Side-chain changes in a minibinder against a Fusarium protein

The target was a saccharopine dehydrogenase NADP binding domain-containing protein from Fusarium, possibly a single domain of it.

Target sequence: MIDIVLLGATGYTGRLCASYMAQVLPGNVSWAIAGRSESKLQALHKELQLEEPKCTVYALDLASDEAISELVKTSRVIVNTIGPYATTCGTAVIRACAENGTDYVDW

Starting binder: RKVKIFRSEDFDDSDSQEFEVELSGGYTLTLIAEIGKDDDGNRVLTSLFIGVSDNDDPDAFSFAEIRFDPNDPNRVIYVYIAN

Computed backbone of the complex, before any changes:
């Protein structure tokens, strides 16, 4: 169970959010940086000097309802930073959150 | 319990909206977002507060307060961090 999943973490807003989450989250709060590109997520993870198991990389196919459902089931809250650039994945994620009892916030 | 679903498109441009969720270990995550408009009138995130508090110690609170340029979302124009 991951406390916070930051979806869209390699986007502009997502990278800023990840940087500040790394500075404020206490050591026993677990989180993940999530998005489509594992290579970009691994690069961000290294850039911010993040450490497993506190912060993990979660790459997924955002067109796959099964992948979204799997992510959501592992998550206490989804913070979706995929904003006005791509709104369609937000609908599928919101539906999965509602079905699985996971909290959701976007901007 | 009811799932909290919070979408920025559901609130007014001049409003800030607070979202709280309980985390493991007795912590509370607080997110406060402000939505403004760019020069073209599009809705954009202009301010974000990210805070984590220890439910058992009211003095243990870490947060970041960030403001963005509404016409350049990659440009942070203000940051304050308290640990």
């Amino acid at each position: 169970m991951i406390d916070i999943v930051l979806l869209g973490a390699t986007g502009y807003t997502g990278r800023l959010c990840a940087s500040y989450m790394a500075q404020v989250l206490p050591g026993n709060v677990s989180w993940a940086i999530a998005g489509r590109s594992e290579s970009k997520l691994q690069a961000l993870h290294k850039e911010l000097q993040l450490e497993e198991p506190k912060c993990t990389v979660y790459a997924l196919d955002l067109a796959s309802d099964e992948a979204i459902s799997e992510l959501v089931k592992t998550s206490r809250v989804i913070v979706n930073t995929i904003g006005p650039y791509a709104t369609t994945c937000g609908t599928a994620v919101i539906r999965a959150c509602a079905e699985n009892g996971t909290d959701y916030v976007d901007w | 319990r009811k799932v909290k679903i919070f979408r920025s498109e559901d609130f007014d441009d001049s409003d800030s909206q607070e979202f709280e969720v309980e985390l493991s270990g007795g912590y509370t995550l607080t997110l406060i977002a402000e939505i403004g408009k760019d020069d073209d009138g599009n809705r954009v995130l202009t301010s974000l507060f990210i805070g984590v508090s220890d439910n058992d110690d009211p003095d243990a609170f870490s947060f970041a307060e960030i403001r963005f340029d509404p016409n350049d979302p990659n440009r942070v124009i203000y940051v304050y961090i308290a640990n």

All structures and binding effects here were computed rather than measured, so experiments might show otherwise.

The first step changed the binder from R to L at position 7, L to A at 23 and V to L at 76. R7 had touched target I94 and formed a salt bridge with D106, L23 had lain against target D3, I4 and V29, and V76 against target L16. The predicted effect was strongly unfavorable, with no reliable pose. Shortening L23 may have emptied a hydrophobic contact, and the starting design remained the incumbent.

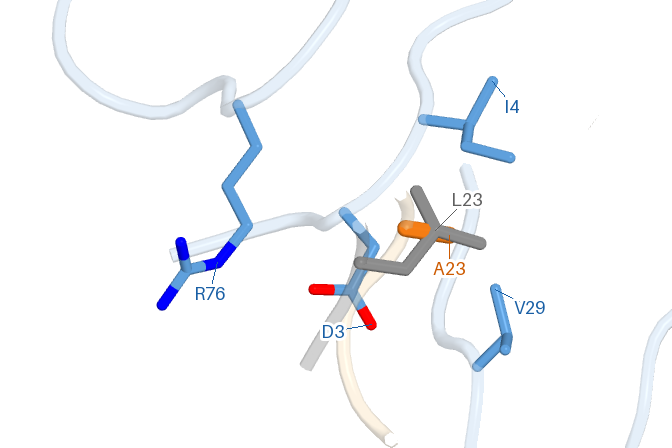
L to A at position 23 near target D3, I4 and V29, with the old side chain gray, the new one orange and target residues blue. Here and below, any dashes link polar atoms that lie close in one sampled model; a bond that most other predictions lack is treated as absent in the text.

The second step changed R to Q at position 1, I to L at 50 and N to D at 74, where the binder had met target G101 and D103, C17, and Y12, respectively. The variant behaved in the model as a compromised binder. L50 met target Y20 instead and D74 only grazed Y12, while neutral Q1 lost the salt bridge to D103, a possible cause.

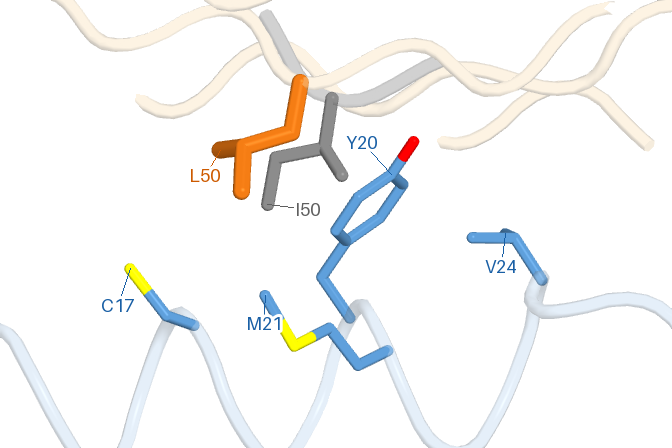
I to L at position 50 near target C17, Y20 and M21.

The third step changed I to V at position 5, R to Y at 7 and L to E at 48. I5 had rested on target I94 and Y104, R7 on I94 and D106, and L48 on W107. The computed outcome against the incumbent was a large loss. No credible complex emerged, perhaps because a carboxylate was poorly suited to covering the tryptophan ring.

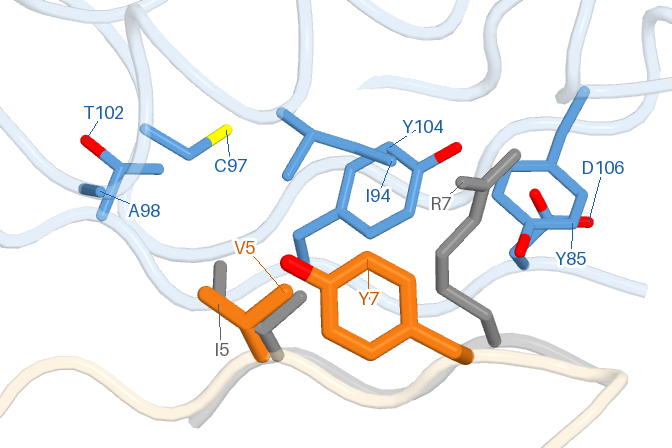
R to Y at position 7 and I to V at 5 near target I94, Y104 and D106.

The fourth step changed E to A at position 22, L to Y at 31, F to W at 63 and I to V at 66. L31 had contacted target V79 and W107, and I66 target Y20; the other two were peripheral. The effect on binding was predicted to be unfavorable. Y31 hydrogen-bonded to target D106 and W107 but left V79, and V66 lost Y20. The polar gains apparently did not repay the lost packing.

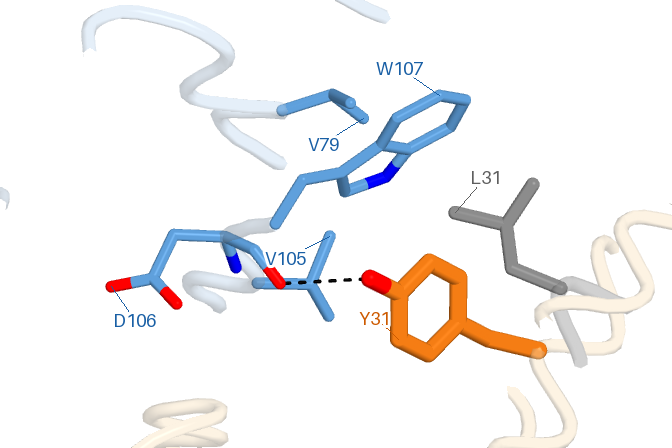
L to Y at position 31 near target V79, D106 and W107.

The fifth step changed V to L at position 52, beside target P26, and N to K at 74, beside target Y12. The variant was modelled as about equivalent to the incumbent, which stayed. L52 additionally reached target V24 and L25, but K74 scarcely met Y12 and binder Y27 lost target N28, so gains and losses may have cancelled.

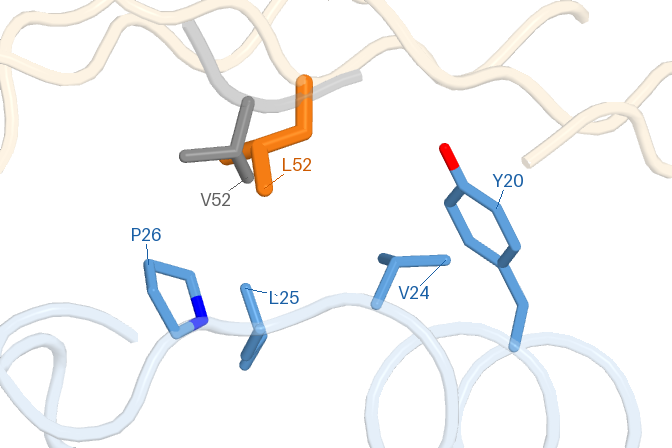
V to L at position 52 near target V24, L25 and P26.

The sixth step changed R to K at position 7, E to P at 9, V to L at 52 and N to R at 74. R7 had engaged target I94 and D106, V52 target P26 and N74 target Y12, while E9 had no stable partner. The predicted outcome was a loss. K7 kept only I94, and R74 made a backbone hydrogen bond to Y12. L52 packed as in the previous step, suggesting that the cost lay among the other changes.

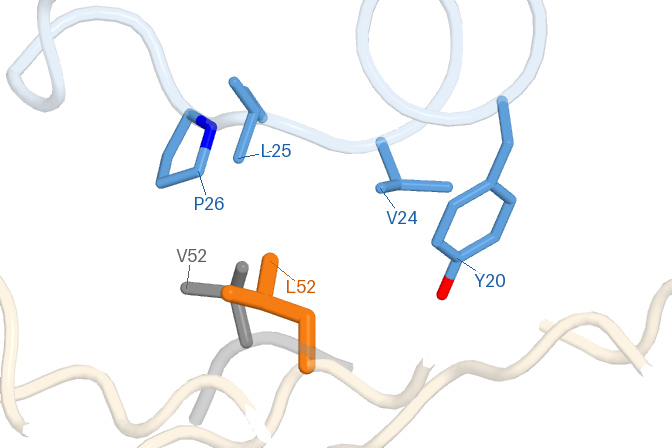
V to L at position 52 beside target Y20, V24, L25 and P26.

The seventh step changed L to P at position 23 and Y to R at 27. L23 had covered target D3, I4 and V29, and Y27 target P26, N28 and V29. The computed effect was severely unfavorable, leaving no trustworthy pose. Proline lacks the backbone NH used in strand pairing, and arginine may have replaced the aromatic ring poorly.

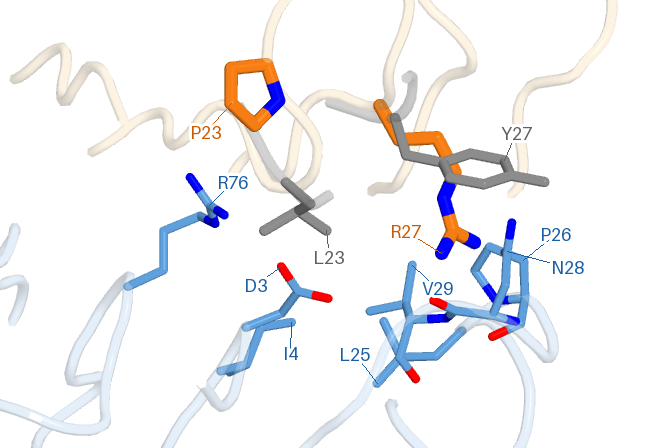
Y to R at position 27 and L to P at 23, overlaid on the incumbent's pose near target I4, P26, N28 and V29.

The eighth step changed I to V at position 5, against target I94 and Y104, and F to Y at 6, against target V105. The variant was predicted to bind much like the incumbent and was not adopted. Both residues kept their partners, including the backbone hydrogen bonds from position 6 to target Y104 and D106. Such strand pairing probably tolerates modest side-chain differences.

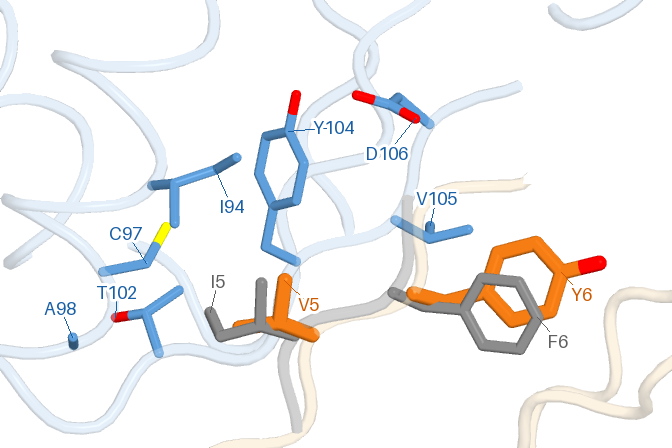
F to Y at position 6 and I to V at 5 near target I94, Y104 and V105.

The ninth step changed F to Q at position 19, E to D at 22, L to I at 23 and Y to F at 27. F19 had packed against target V77 and V105, E22 had brushed R76, L23 had met D3, I4 and V29, and Y27 had touched P26 and V29 and hydrogen-bonded to N28. The modelled outcome was a heavy loss, without a dependable pose. Polar glutamine facing two valines was one plausible cause.

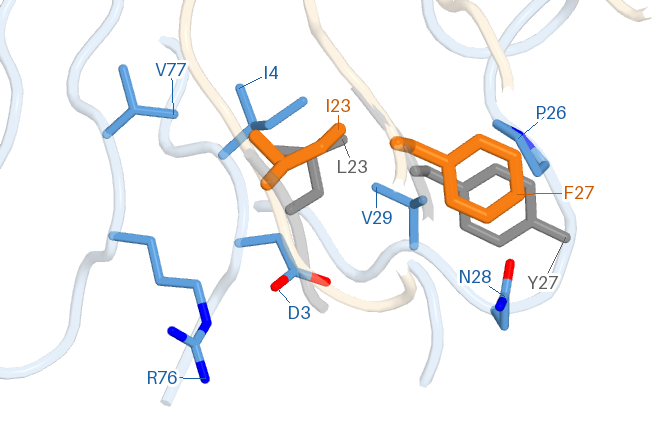
L to I at position 23 and Y to F at 27 near target I4, P26, N28 and V29.

The tenth step changed V to A at position 3, on target G101, and G to K at 25, barely within reach of target N28. The predicted effect was favorable, and the variant became the incumbent. A3 met target G101 and T102, while K25 lay against N28 and hydrogen-bonded to its backbone. Either could have helped, and the salt bridge from binder R7 to target D106 disappeared without preventing the gain.

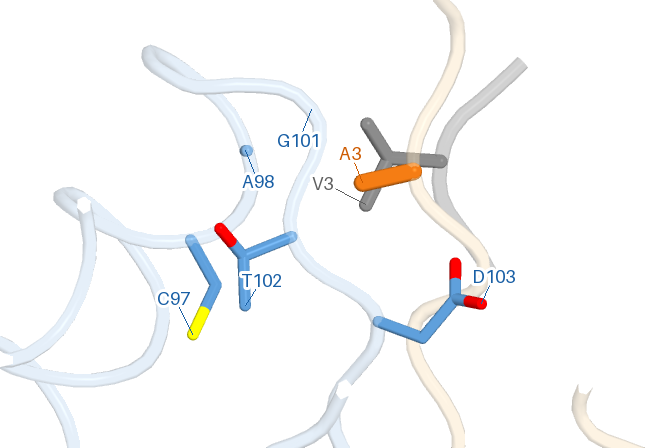
V to A at position 3 near target G101 and T102.

The eleventh step changed F to L at position 6, S to M at 8, A to I at 33 and F to Y at 63. F6 had touched target V105 and S8 target D106 and W107, whereas A33 and F63 had only skimmed W107 and V24, respectively. The variant behaved computationally as an improved binder, and all four changes were kept. L6 preserved the strand pairing, and both M8 and I33 packed against W107. Fuller nonpolar coverage of that ring was the likeliest explanation.

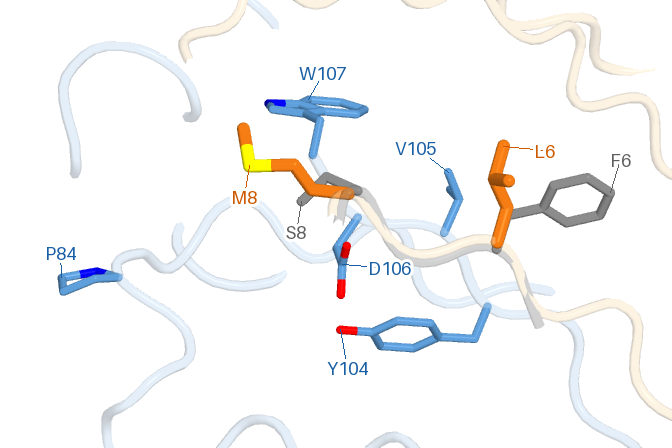
S to M at position 8 and F to L at 6 near target V105, D106 and W107.

The twelfth step changed V to S at position 21, E to L at 65 and I to V at 81. V21 had contacted target V77 and D103, and I81 target Y20; E65 had no lasting contact. The predicted outcome was a gain, making this the incumbent. S21 added a hydrogen bond to D103, V81 retained Y20, and L65 stayed off the target. A small hydroxyl plausibly suited the aspartate, although its contribution was not isolated.

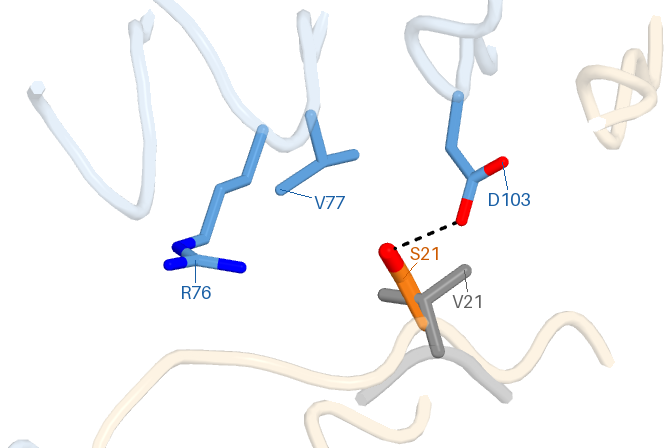
V to S at position 21 near target V77 and D103.

The thirteenth step changed L to W at position 6, S to W at 62, Y to F at 63 and A to S at 64. L6 had touched target V105, S62 and marginally Y63 target V24, and A64 target Y20. The computed effect was sharply unfavorable, and the pose became uncertain. Two tryptophans may have crowded the interface.

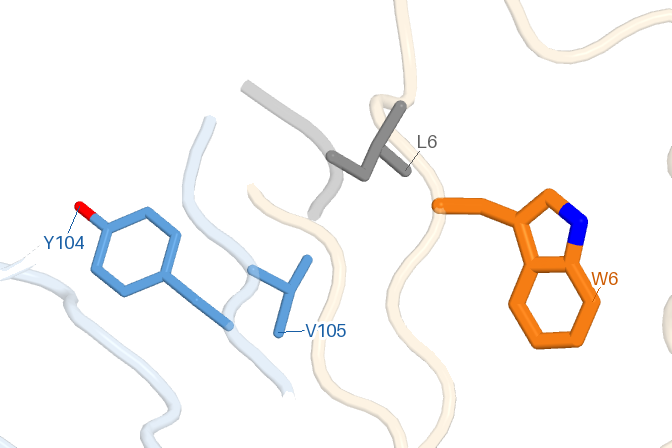
L to W at position 6, overlaid on the incumbent's pose near target Y104 and V105.

The fourteenth step changed F to V at position 19, L to G at 23 and I to Q at 50. F19 had covered target V77, Y104 and V105, L23 target D3, I4 and V29, and I50 target C17 and M21. The variant was modelled as a badly compromised binder with no convincing placement, probably because three separate sites lost hydrophobic surface.

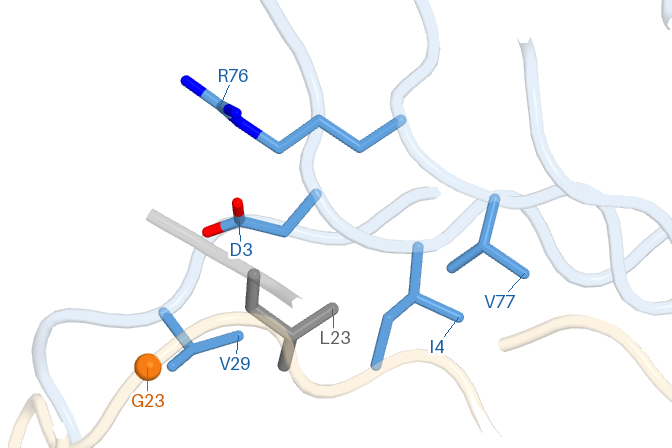
L to G at position 23, overlaid on the incumbent's pose near target D3, I4 and V29.

The fifteenth step changed L to A at position 23, L to I at 45, L to M at 48 and S to F at 62. L23 had faced target D3, I4 and V29, L45 and L48 target W107, and S62 target V24. The predicted outcome was a large loss, with no reliable complex. Truncation at 23 and bulk at 62 were both plausible causes.

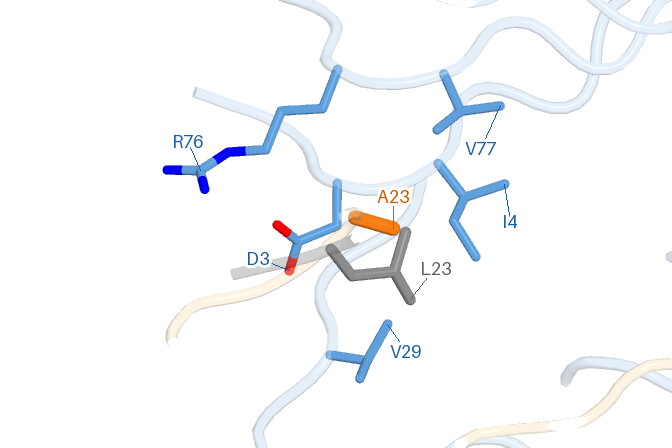
L to A at position 23 near target D3, I4 and V29.

The sixteenth step changed I to L at position 35, at the fringe of target W107, and D to N at 38, which had no consistent contact. Essentially no effect was predicted, and the incumbent stayed. Neither new residue engaged the target further, presumably because both were peripheral.

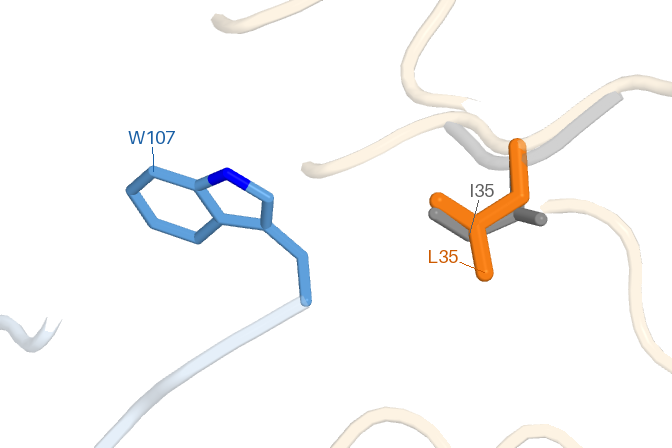
I to L at position 35 near target W107.

The seventeenth step changed K to L at position 2, F to Y at 19 and S to G at 62. K2 had grazed target D103, F19 had packed against V77, Y104 and V105, and S62 against V24. The variant behaved in the model as a weaker binder. Y19 hydrogen-bonded to D103 but left Y104, G62 largely released V24, and binder I5 lost target I94 and A98. Lost packing seemingly outweighed the new bond.

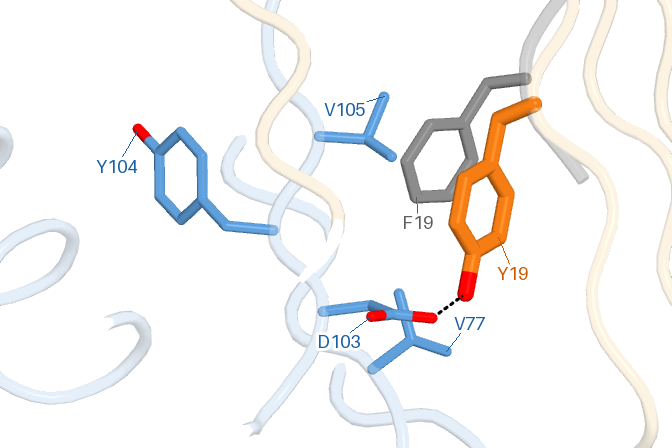
F to Y at position 19 near target V77, D103, Y104 and V105.

The eighteenth step changed S to I at position 21, which had touched target V77 and hydrogen-bonded to D103, and A to Y at 64, against target Y20. The computed outcome was a large loss. I21 gave up D103, while Y64 spread over target Y20, Q23 and V24, hydrogen-bonding to Q23. Binder F19 and Y27 lost target V77 and N28, respectively, suggesting that the added bulk disturbed the fit.

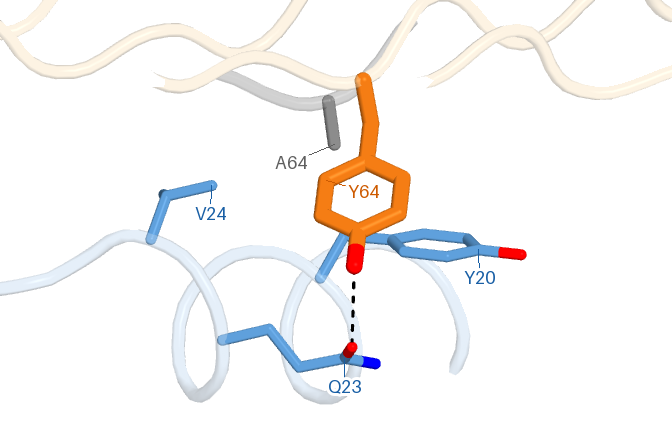
A to Y at position 64 near target Y20, Q23 and V24.

The best design combined the changes of steps ten, eleven and twelve, and was predicted to bind far better than the start, with a confidently modelled interface.

Final binder: RKAKILRMEDFDDSDSQEFESELSKGYTLTLIIEIGKDDDGNRVLTSLFIGVSDNDDPDAFSYALIRFDPNDPNRVIYVYVAN

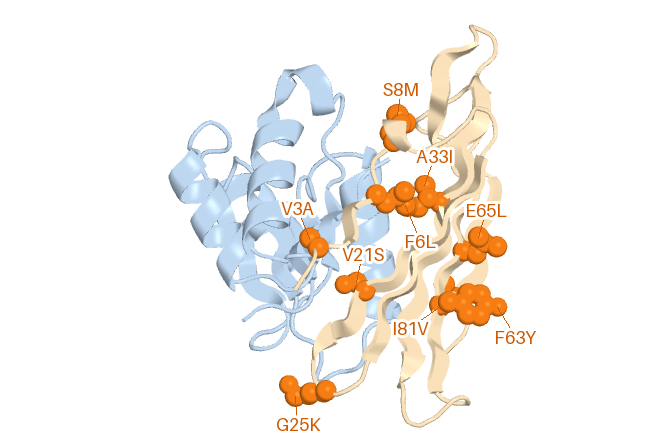
The final complex, with the target pale blue, the binder pale orange and side chains differing from the start as orange spheres.

The predictions favored a binder whose backbone at positions 4, 6 and 8 paired with target D103 to D106, supported by nonpolar side chains: 8, 33, 45 and 48 around target W107, I5 on target I94, F19 on target V77 and V105, and I50 on target C17 and M21. Target Y20 was covered by alanine at 64 and aliphatic residues at 66, 79 and 81. Binder L23 and Y27 held the target's I4 and P26 to V29 region, and every variant replacing L23 lost its pose, though always alongside other changes. Polar contacts in the best design included binder R1 and S21 with target D103, S24 with target D3, and Y27 with target N28. The predictions argued against combinations that replaced L23, put bulky aromatics at 62 or 64, introduced polar residues at 19, 48 or 50, or traded packing for extra hydrogen bonds.